Side-chain swaps in a minibinder against a Flavobacteriaceae response regulatory domain

A phenylalanine at the start of a helix stood in the middle of the binding site on the target, a response regulatory domain-containing protein from Flavobacteriaceae. On one side of it lay a polar loop, and on the other a helix bearing both hydrophobic and acidic side chains.

Target sequence: MKYRNILLVNDTNDDAEIFVLVLNAISDKIRSSVESSALEALKKLQDSKLAPDIIFLDYNMPYLDGSGFLKLLRDIKGLKRIPVVLYSRDSGLMIEEAMTKFNGVQFLKKRTNFRKLFKSLQNIIISEKPEEKFSF

Starting sequence of the 72-residue minibinder: MKLEDLSPEERKGALFLYIQMKFYALDKGDKRILAMTFKQAVEFLGSLTPEQFAAFKAKVEEFQREADEADN

Folding the sequences together gives this model.
Amino acid sequence: MKYRNILLVNDTNDDAEIFVLVLNAISDKIRSSVESSALEALKKLQDSKLAPDIIFLDYNMPYLDGSGFLKLLRDIKGLKRIPVVLYSRDSGLMIEEAMTKFNGVQFLKKRTNFRKLFKSLQNIIISEKPEEKFSF
Amino acid sequence: MKLEDLSPEERKGALFLYIQMKFYALDKGDKRILAMTFKQAVEFLGSLTPEQFAAFKAKVEEFQREADEADN
Repeated sequence: MKYRNILLVNDTNDDAEIFVLVLNAISDKIRSSVESSALEALKKLQDSKLAPDIIFLDYNMPYLDGSGFLKLLRDIKGLKRIPVVLYSRDSGLMIEEAMTKFNGVQFLKKRTNFRKLFKSLQNIIISEKPEEKFSF
Repeated sequence: MKLEDLSPEERKGALFLYIQMKFYALDKGDKRILAMTFKQAVEFLGSLTPEQFAAFKAKVEEFQREADEADN
């Protein structure tokens, strides 16, 4: 198993709960944390109060400065190359630019199908190539 | 049926069905199911007759096929 400590940044309780349930269905060895604020997540990462192996960022959160989040994240000691998955309904221009500008950033499309989300998360968490693009 | 009474295999199956129930409930806006814990869902499913359980499971699984097509 490639990743064990997952951080989800997501402000929608029902969506976050379902995401965590799918992670738990993949493996009982996964530990996950949910932060409802990107700013609070950065503060906790800076203070070493969170120690994730990979970060999933909900790119559909209102008022999110995704590029600003990634820039600040990459300045935190020890997190310069931490994998980030941009979790969104659509890839869009801003997501493509973020993946080009920052190393270790990939895209995951939001799914309403459990089996598709399960497989996508399993591939990311078990896969040896976390920066690889996923066809959705 | 109670959560403590499930074998590891039954627990896995129940967990998968519970997650499918959550996806269904999120799409349909069913706040009662969205509020259920896993333990509560197992108790709910255990309260069903075999016929009711089969019908409920089939409905949830059909949504997964429909959602798969819609996600394209």

All structures were computed, as was every verdict on whether a change helped, hurt or preserved binding; nothing was measured.

In the starting design, binder helix 1 laid I19 and F23 across a hydrophobic patch formed by target I18, L21, V22 and the central phenylalanine, F114. Helix 2 touched target D14, and helix 4 made largely polar contacts from target R111 to K116. Each mutant was built on and compared with the reference, meaning the best design so far, initially the starting design.

The first mutant combined L15V with I19W and was predicted to bind far worse. In the reference, binder L15 rested on target A25, while binder I19 sat among target L21, V22 and F114. The mutant could not be placed reliably on the target, so its contacts were unknown. Valine may have been too short or tryptophan too bulky, but the pair did not separate these possibilities.

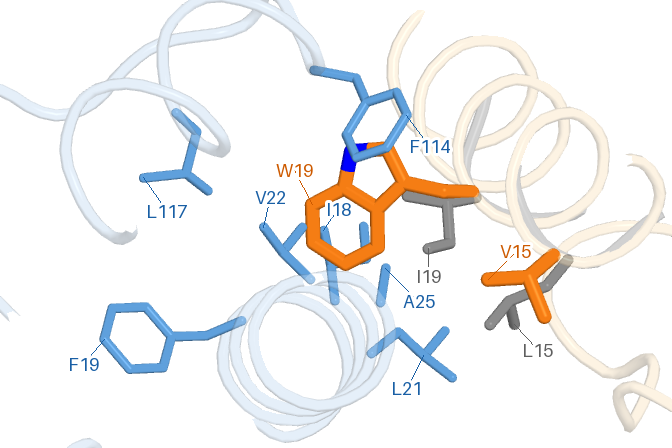
L15V and I19W are overlaid on the earlier design's pose, with old side chains in gray, new ones in orange and target residues, including L21, V22, A25 and F114, in blue. Throughout, dashed lines are the polar contacts of just the one model drawn; some don't hold up in repeat predictions, and the text doesn't count them.

With I19Y alone, predicted affinity fell steeply. Again no trustworthy complex emerged. Isoleucine is compact and wholly nonpolar, and a reasonable inference was that the space between target L21, V22 and F114 could not comfortably hold a long, rigid aromatic side chain.

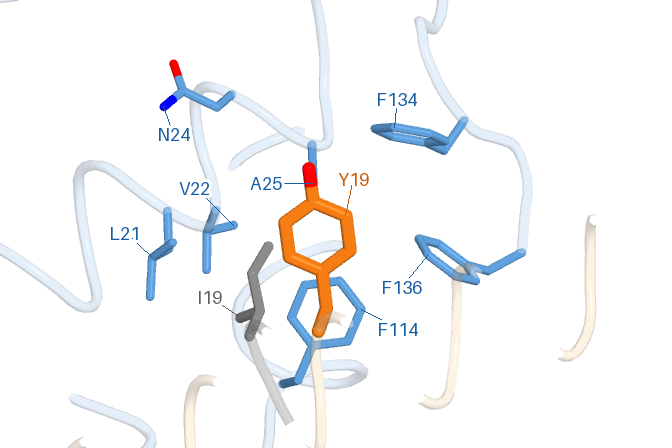
I19Y is shown with target L21, V22, A25 and F114.

Pairing F16Y with Q64M left predicted binding essentially unchanged. Binder Y16 kept the phenylalanine's contact with target F114 but not that with F118. On helix 4, M64 retained a hydrogen bond from its backbone to target N113 and gave up the one glutamine had made to the backbone of target F114. Either both swaps mattered little or their effects cancelled, and the pair was not retained.

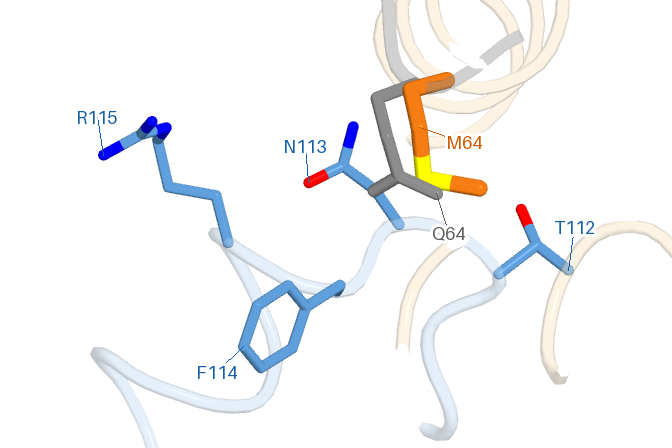
Q64M is shown beside target T112, N113, F114 and R115.

Computed binding went down sharply for the double mutant Q20N and F23A. Binder Q20 had touched target F114, and the ring of binder F23 had spanned target I18, V22, T112 and F114. No dependable binding arrangement was found for the mutant. Removing so well-connected a ring probably left a hydrophobic gap, although the shorter side chain at position 20 could have shared the blame.

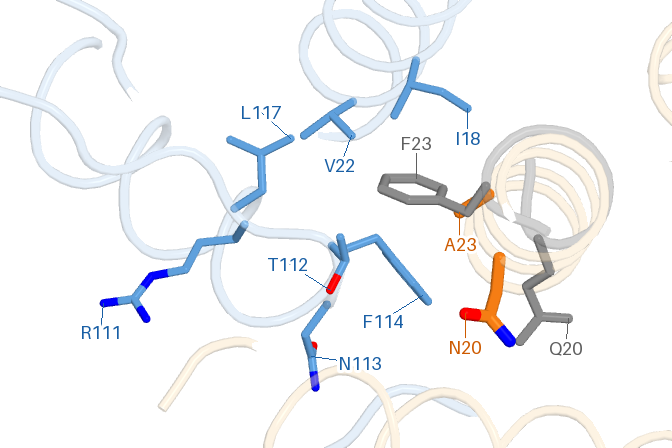
Q20N and F23A appear with target I18, V22, T112 and F114.

The swap L34P greatly reduced predicted binding. Leucine at this position in helix 2 had contacted only target D14, yet the mutant had no well-defined position on the target. Proline lacks the backbone amide hydrogen that a helix uses for hydrogen bonding, so the damage may have come through the binder's own fold.

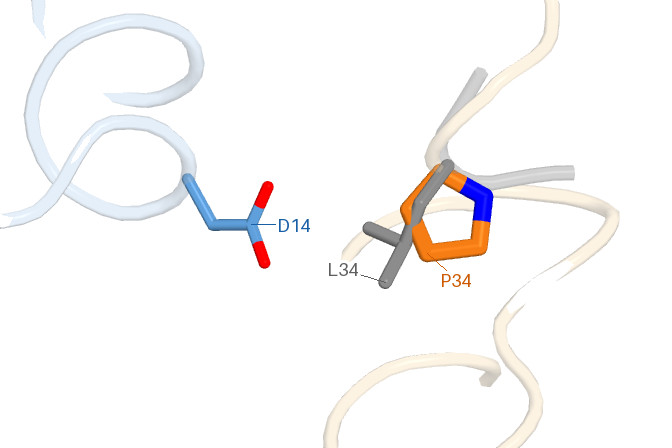
L34P is shown next to target D14.

Under Q64D, predicted affinity held about level. Aspartate preserved the hydrogen bonds to target N113 and the F114 backbone, and added a side-chain bond to N113. Nearby, binder D68 came against target N113 and binder D71 against target K116, but D71 lost its bond to the N113 backbone. The polar network seemed to rearrange without net benefit, and Q64 stayed.

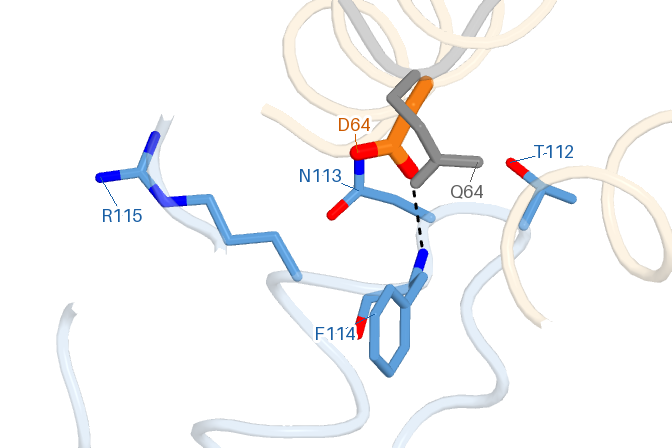
Q64D is drawn with target residues T112 to R115.

A mutant carrying F16Y and D68E was predicted to bind better. As before, Y16 touched target F114 and no longer F118. On helix 4, D68 had formed a salt bridge with target K116; E68 instead hydrogen-bonded to that lysine through its own backbone and lay against both K116 and target N113. Glutamate's extra methylene may have improved the fit, especially since F16Y had brought no gain alongside Q64M, but neither swap was tested alone. Both were carried forward in the new reference.

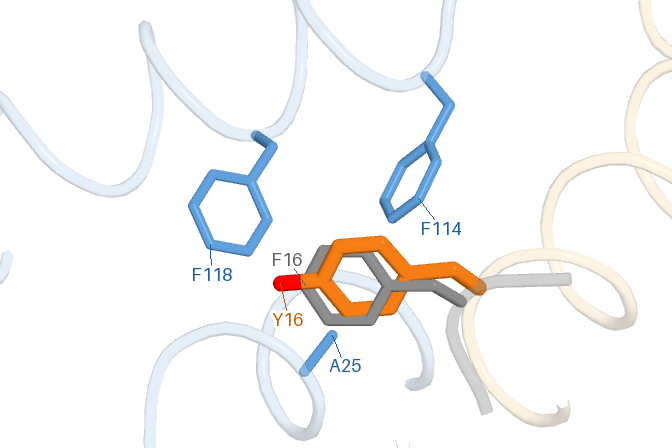
F16Y is shown among target A25, F114 and F118.

When I19W was made by itself on this reference, computed binding went far down. Tryptophan still touched target L21 and F114, but it met A25 in place of V22. Its neighbours suffered too: binder L15 left target A25, binder Q20 left target F114, and the salt bridge from binder K22 to target E17 broke. The large ring apparently shifted helix 1 in its seat, costing contacts on either side.

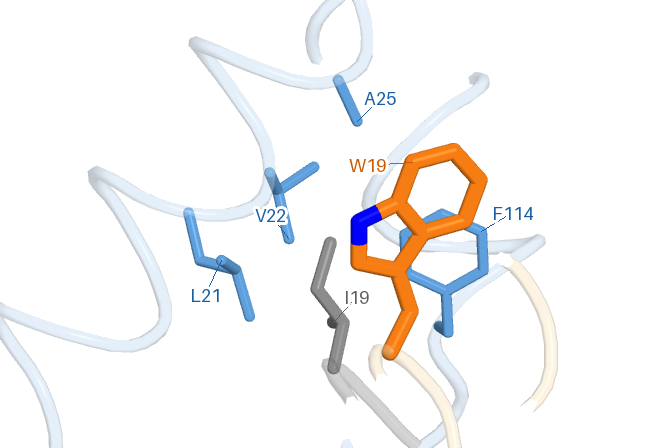
I19W is shown with target L21, V22, A25 and F114.

Predicted affinity fell with L34F. Where leucine had met only target D14, phenylalanine also reached E17 and I18, and binder K22 picked up a contact with target L21. These added contacts did not explain the decline. One possibility was that the ring shielded acidic groups from water without offering them a polar partner.

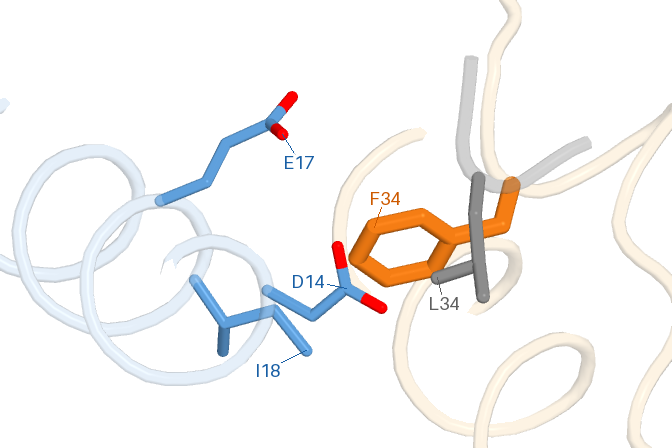
L34F appears beside target D14, E17 and I18.

At the binder's C terminus, N72F made no appreciable difference to predicted binding. Asparagine had hydrogen-bonded to target K116, whereas phenylalanine found no lasting partner. Chain ends tend to be mobile and solvated, which may be why this bond was dispensable. The reference kept N72.

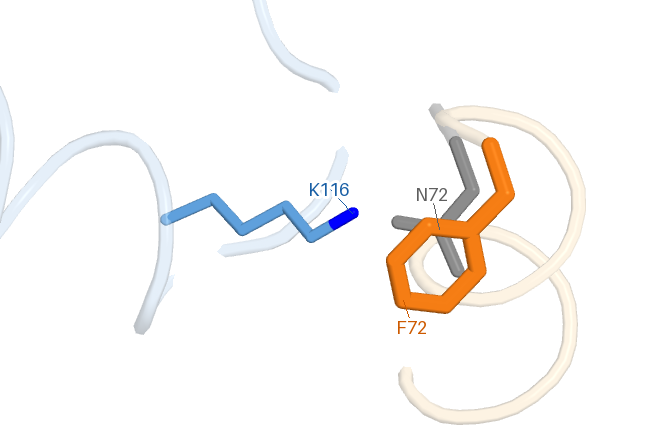
N72F is shown with target K116.

The K22L mutant was predicted to bind much worse. Binder K22 had done two jobs, laying its aliphatic stem against target I18 and pairing its charged tip with target E17. Leucine kept the I18 contact but could not form the salt bridge. Elsewhere, binder F23 lost touch with target V22 and binder Y16 gained target A25. The result suggested that a hydrophobic contact here could not stand in for the charge pair.

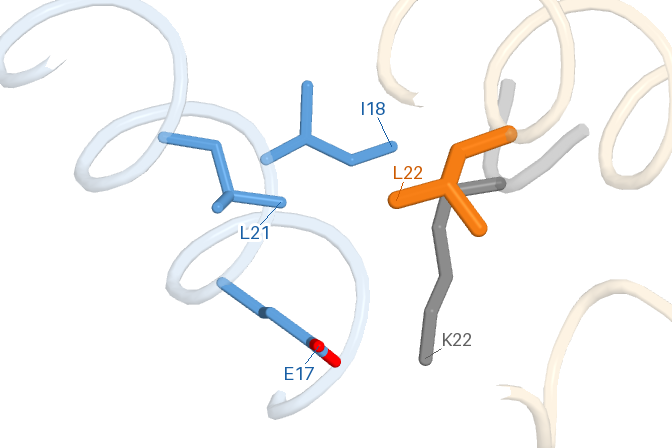
K22L is drawn with target E17, I18 and L21.

Making K22Y and F23L together caused a large fall in predicted affinity. No credible complex was obtained. Tyrosine lacked the charge that binder K22 had offered target E17, and leucine lacked the broad ring that binder F23 had set against target I18, T112 and F114. Either loss might have sufficed, so the tolerance for leucine at position 23 remained unsettled.

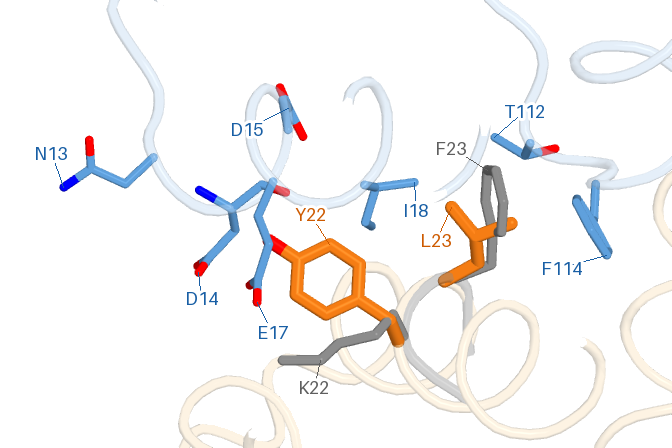
K22Y and F23L are overlaid on the earlier design's pose, near target E17, I18, T112 and F114.

With Q64Y, predicted binding was strongly reduced. Tyrosine leaned on target N113 and F114 but made none of glutamine's hydrogen bonds. Further along helix 4, A67 parted from target T112 and N113, and E68 from N113. Because methionine and aspartate had been tolerated at position 64, the likely fault was a bulky, rigid ring holding the helix away from the target loop.

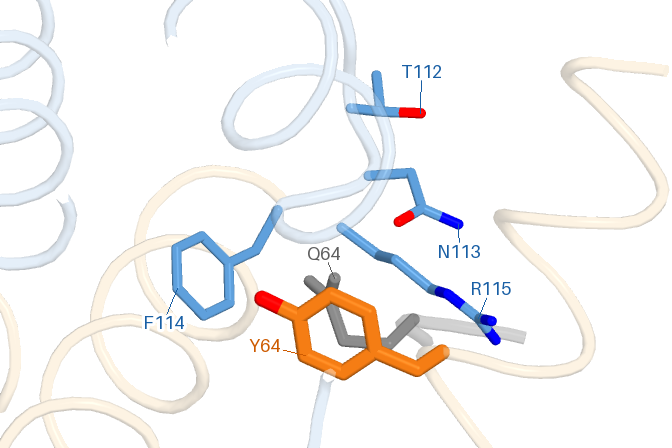
Q64Y is shown beside target T112, N113, F114 and R115.

Computed binding stayed about the same after L26K. Lysine maintained leucine's contact with target I18 and added a salt bridge to target D15, while binder F23 gained a contact with target N113. A new ion pair must repay the cost of partly desolvating its charges, and this one perhaps only broke even. The swap was not kept.

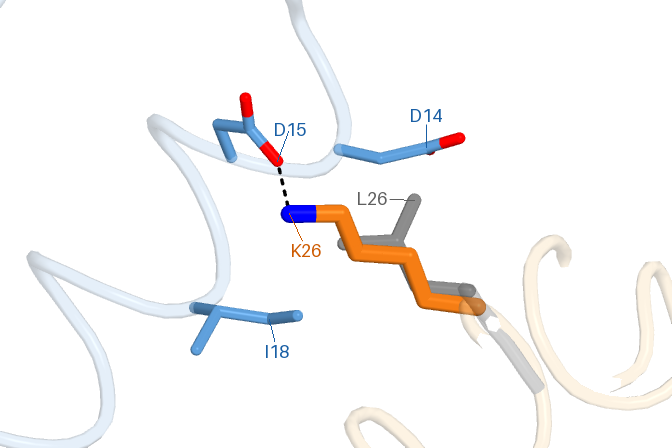
L26K appears with target D14, D15 and I18.

The combination of I19F and A67T was predicted to bind far worse. Phenylalanine traded target V22 for A25 and F136, and threonine added a hydrogen bond to target N113. Binder Y16 also bonded to target R115. As with I19W, however, binder L15 and Q20 lost their contacts with target A25 and F114, and binder K22 its salt bridge. That repeated pattern pointed toward the ring at position 19, though A67T may have contributed.

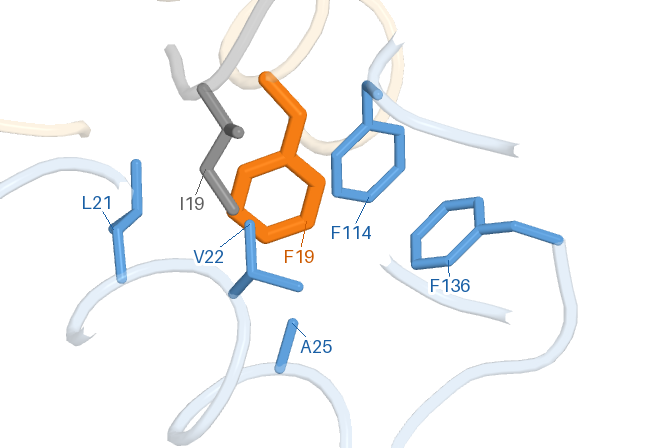
I19F is shown with target L21, V22, A25, F114 and F136.

Predicted affinity rose with L15Y. Leucine had reached only target A25, whereas tyrosine lay along target L21, N24 and A25 and hydrogen-bonded to the backbone of L21. Binder F23 lost its contact with target V22, evidently an affordable price. Tyrosine seemed to suit this edge of the patch because its ring could cover the helix surface while its hydroxyl found a polar partner. This mutant became the reference.

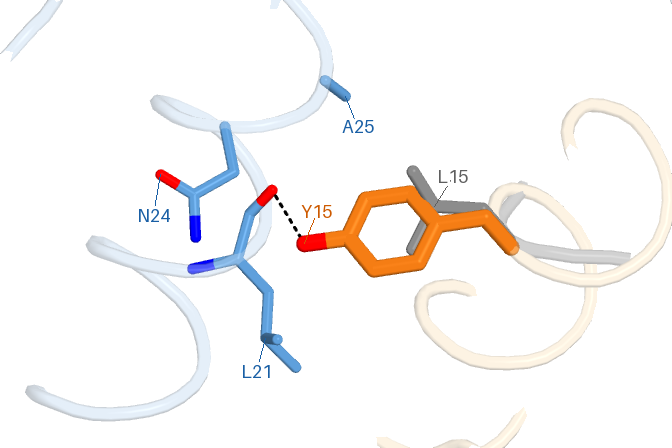
L15Y is drawn with target L21, N24 and A25.

Computed binding went down with Y16W. In the reference, binder Y16 now touched target F114 together with F134 and F136 in the target's C-terminal tail. Tryptophan kept F114 but exchanged the tail for target F118, while binder F23 regained target V22. The larger ring may have fitted this aromatic cluster less well, and Y16 stayed.

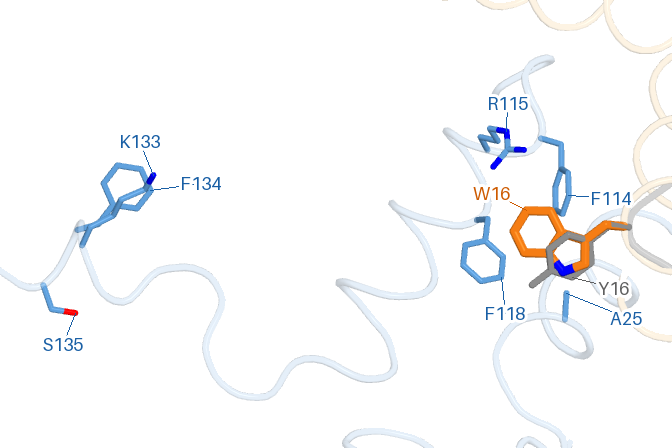
Y16W appears with target F114, F118 and F134.

The best design thus carried L15Y, F16Y and D68E. It was predicted to bind far better than the starting design, through a confidently modelled interface.

Final sequence: MKLEDLSPEERKGAYYLYIQMKFYALDKGDKRILAMTFKQAVEFLGSLTPEQFAAFKAKVEEFQREAEEADN

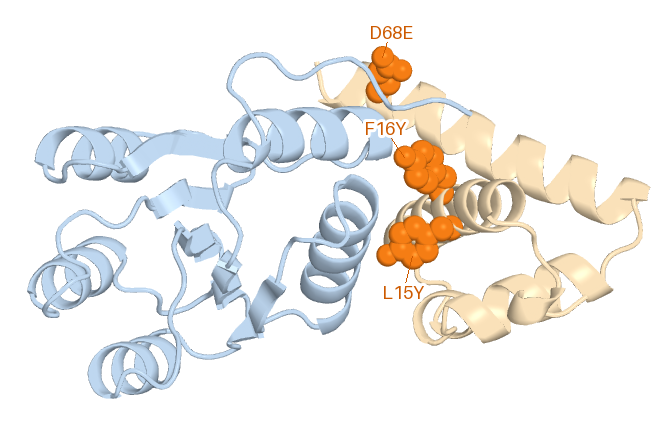
The final complex is shown with the target in pale blue, the binder in pale orange and the side chains from L15Y, F16Y and D68E as orange spheres.

Overall, the predictions favored a binder whose helix 1 fitted closely over target I18, L21, V22 and F114. That meant a compact isoleucine at position 19, probably the broad phenylalanine ring at 23, and a lysine at 22 to pair with target E17. Tyrosine suited position 15, where it added both surface contact and a hydrogen bond, and was preferred to tryptophan at 16. Along target R111 to K116, the favored design kept helix 4 close through a small A67 and polar Q64, E68 and D71, while positions 26 and 72 tolerated the swaps tried. The predictions argued against aromatic rings at binder positions 19, 34 and 64, proline at 34, and loss of the positive charge at 22.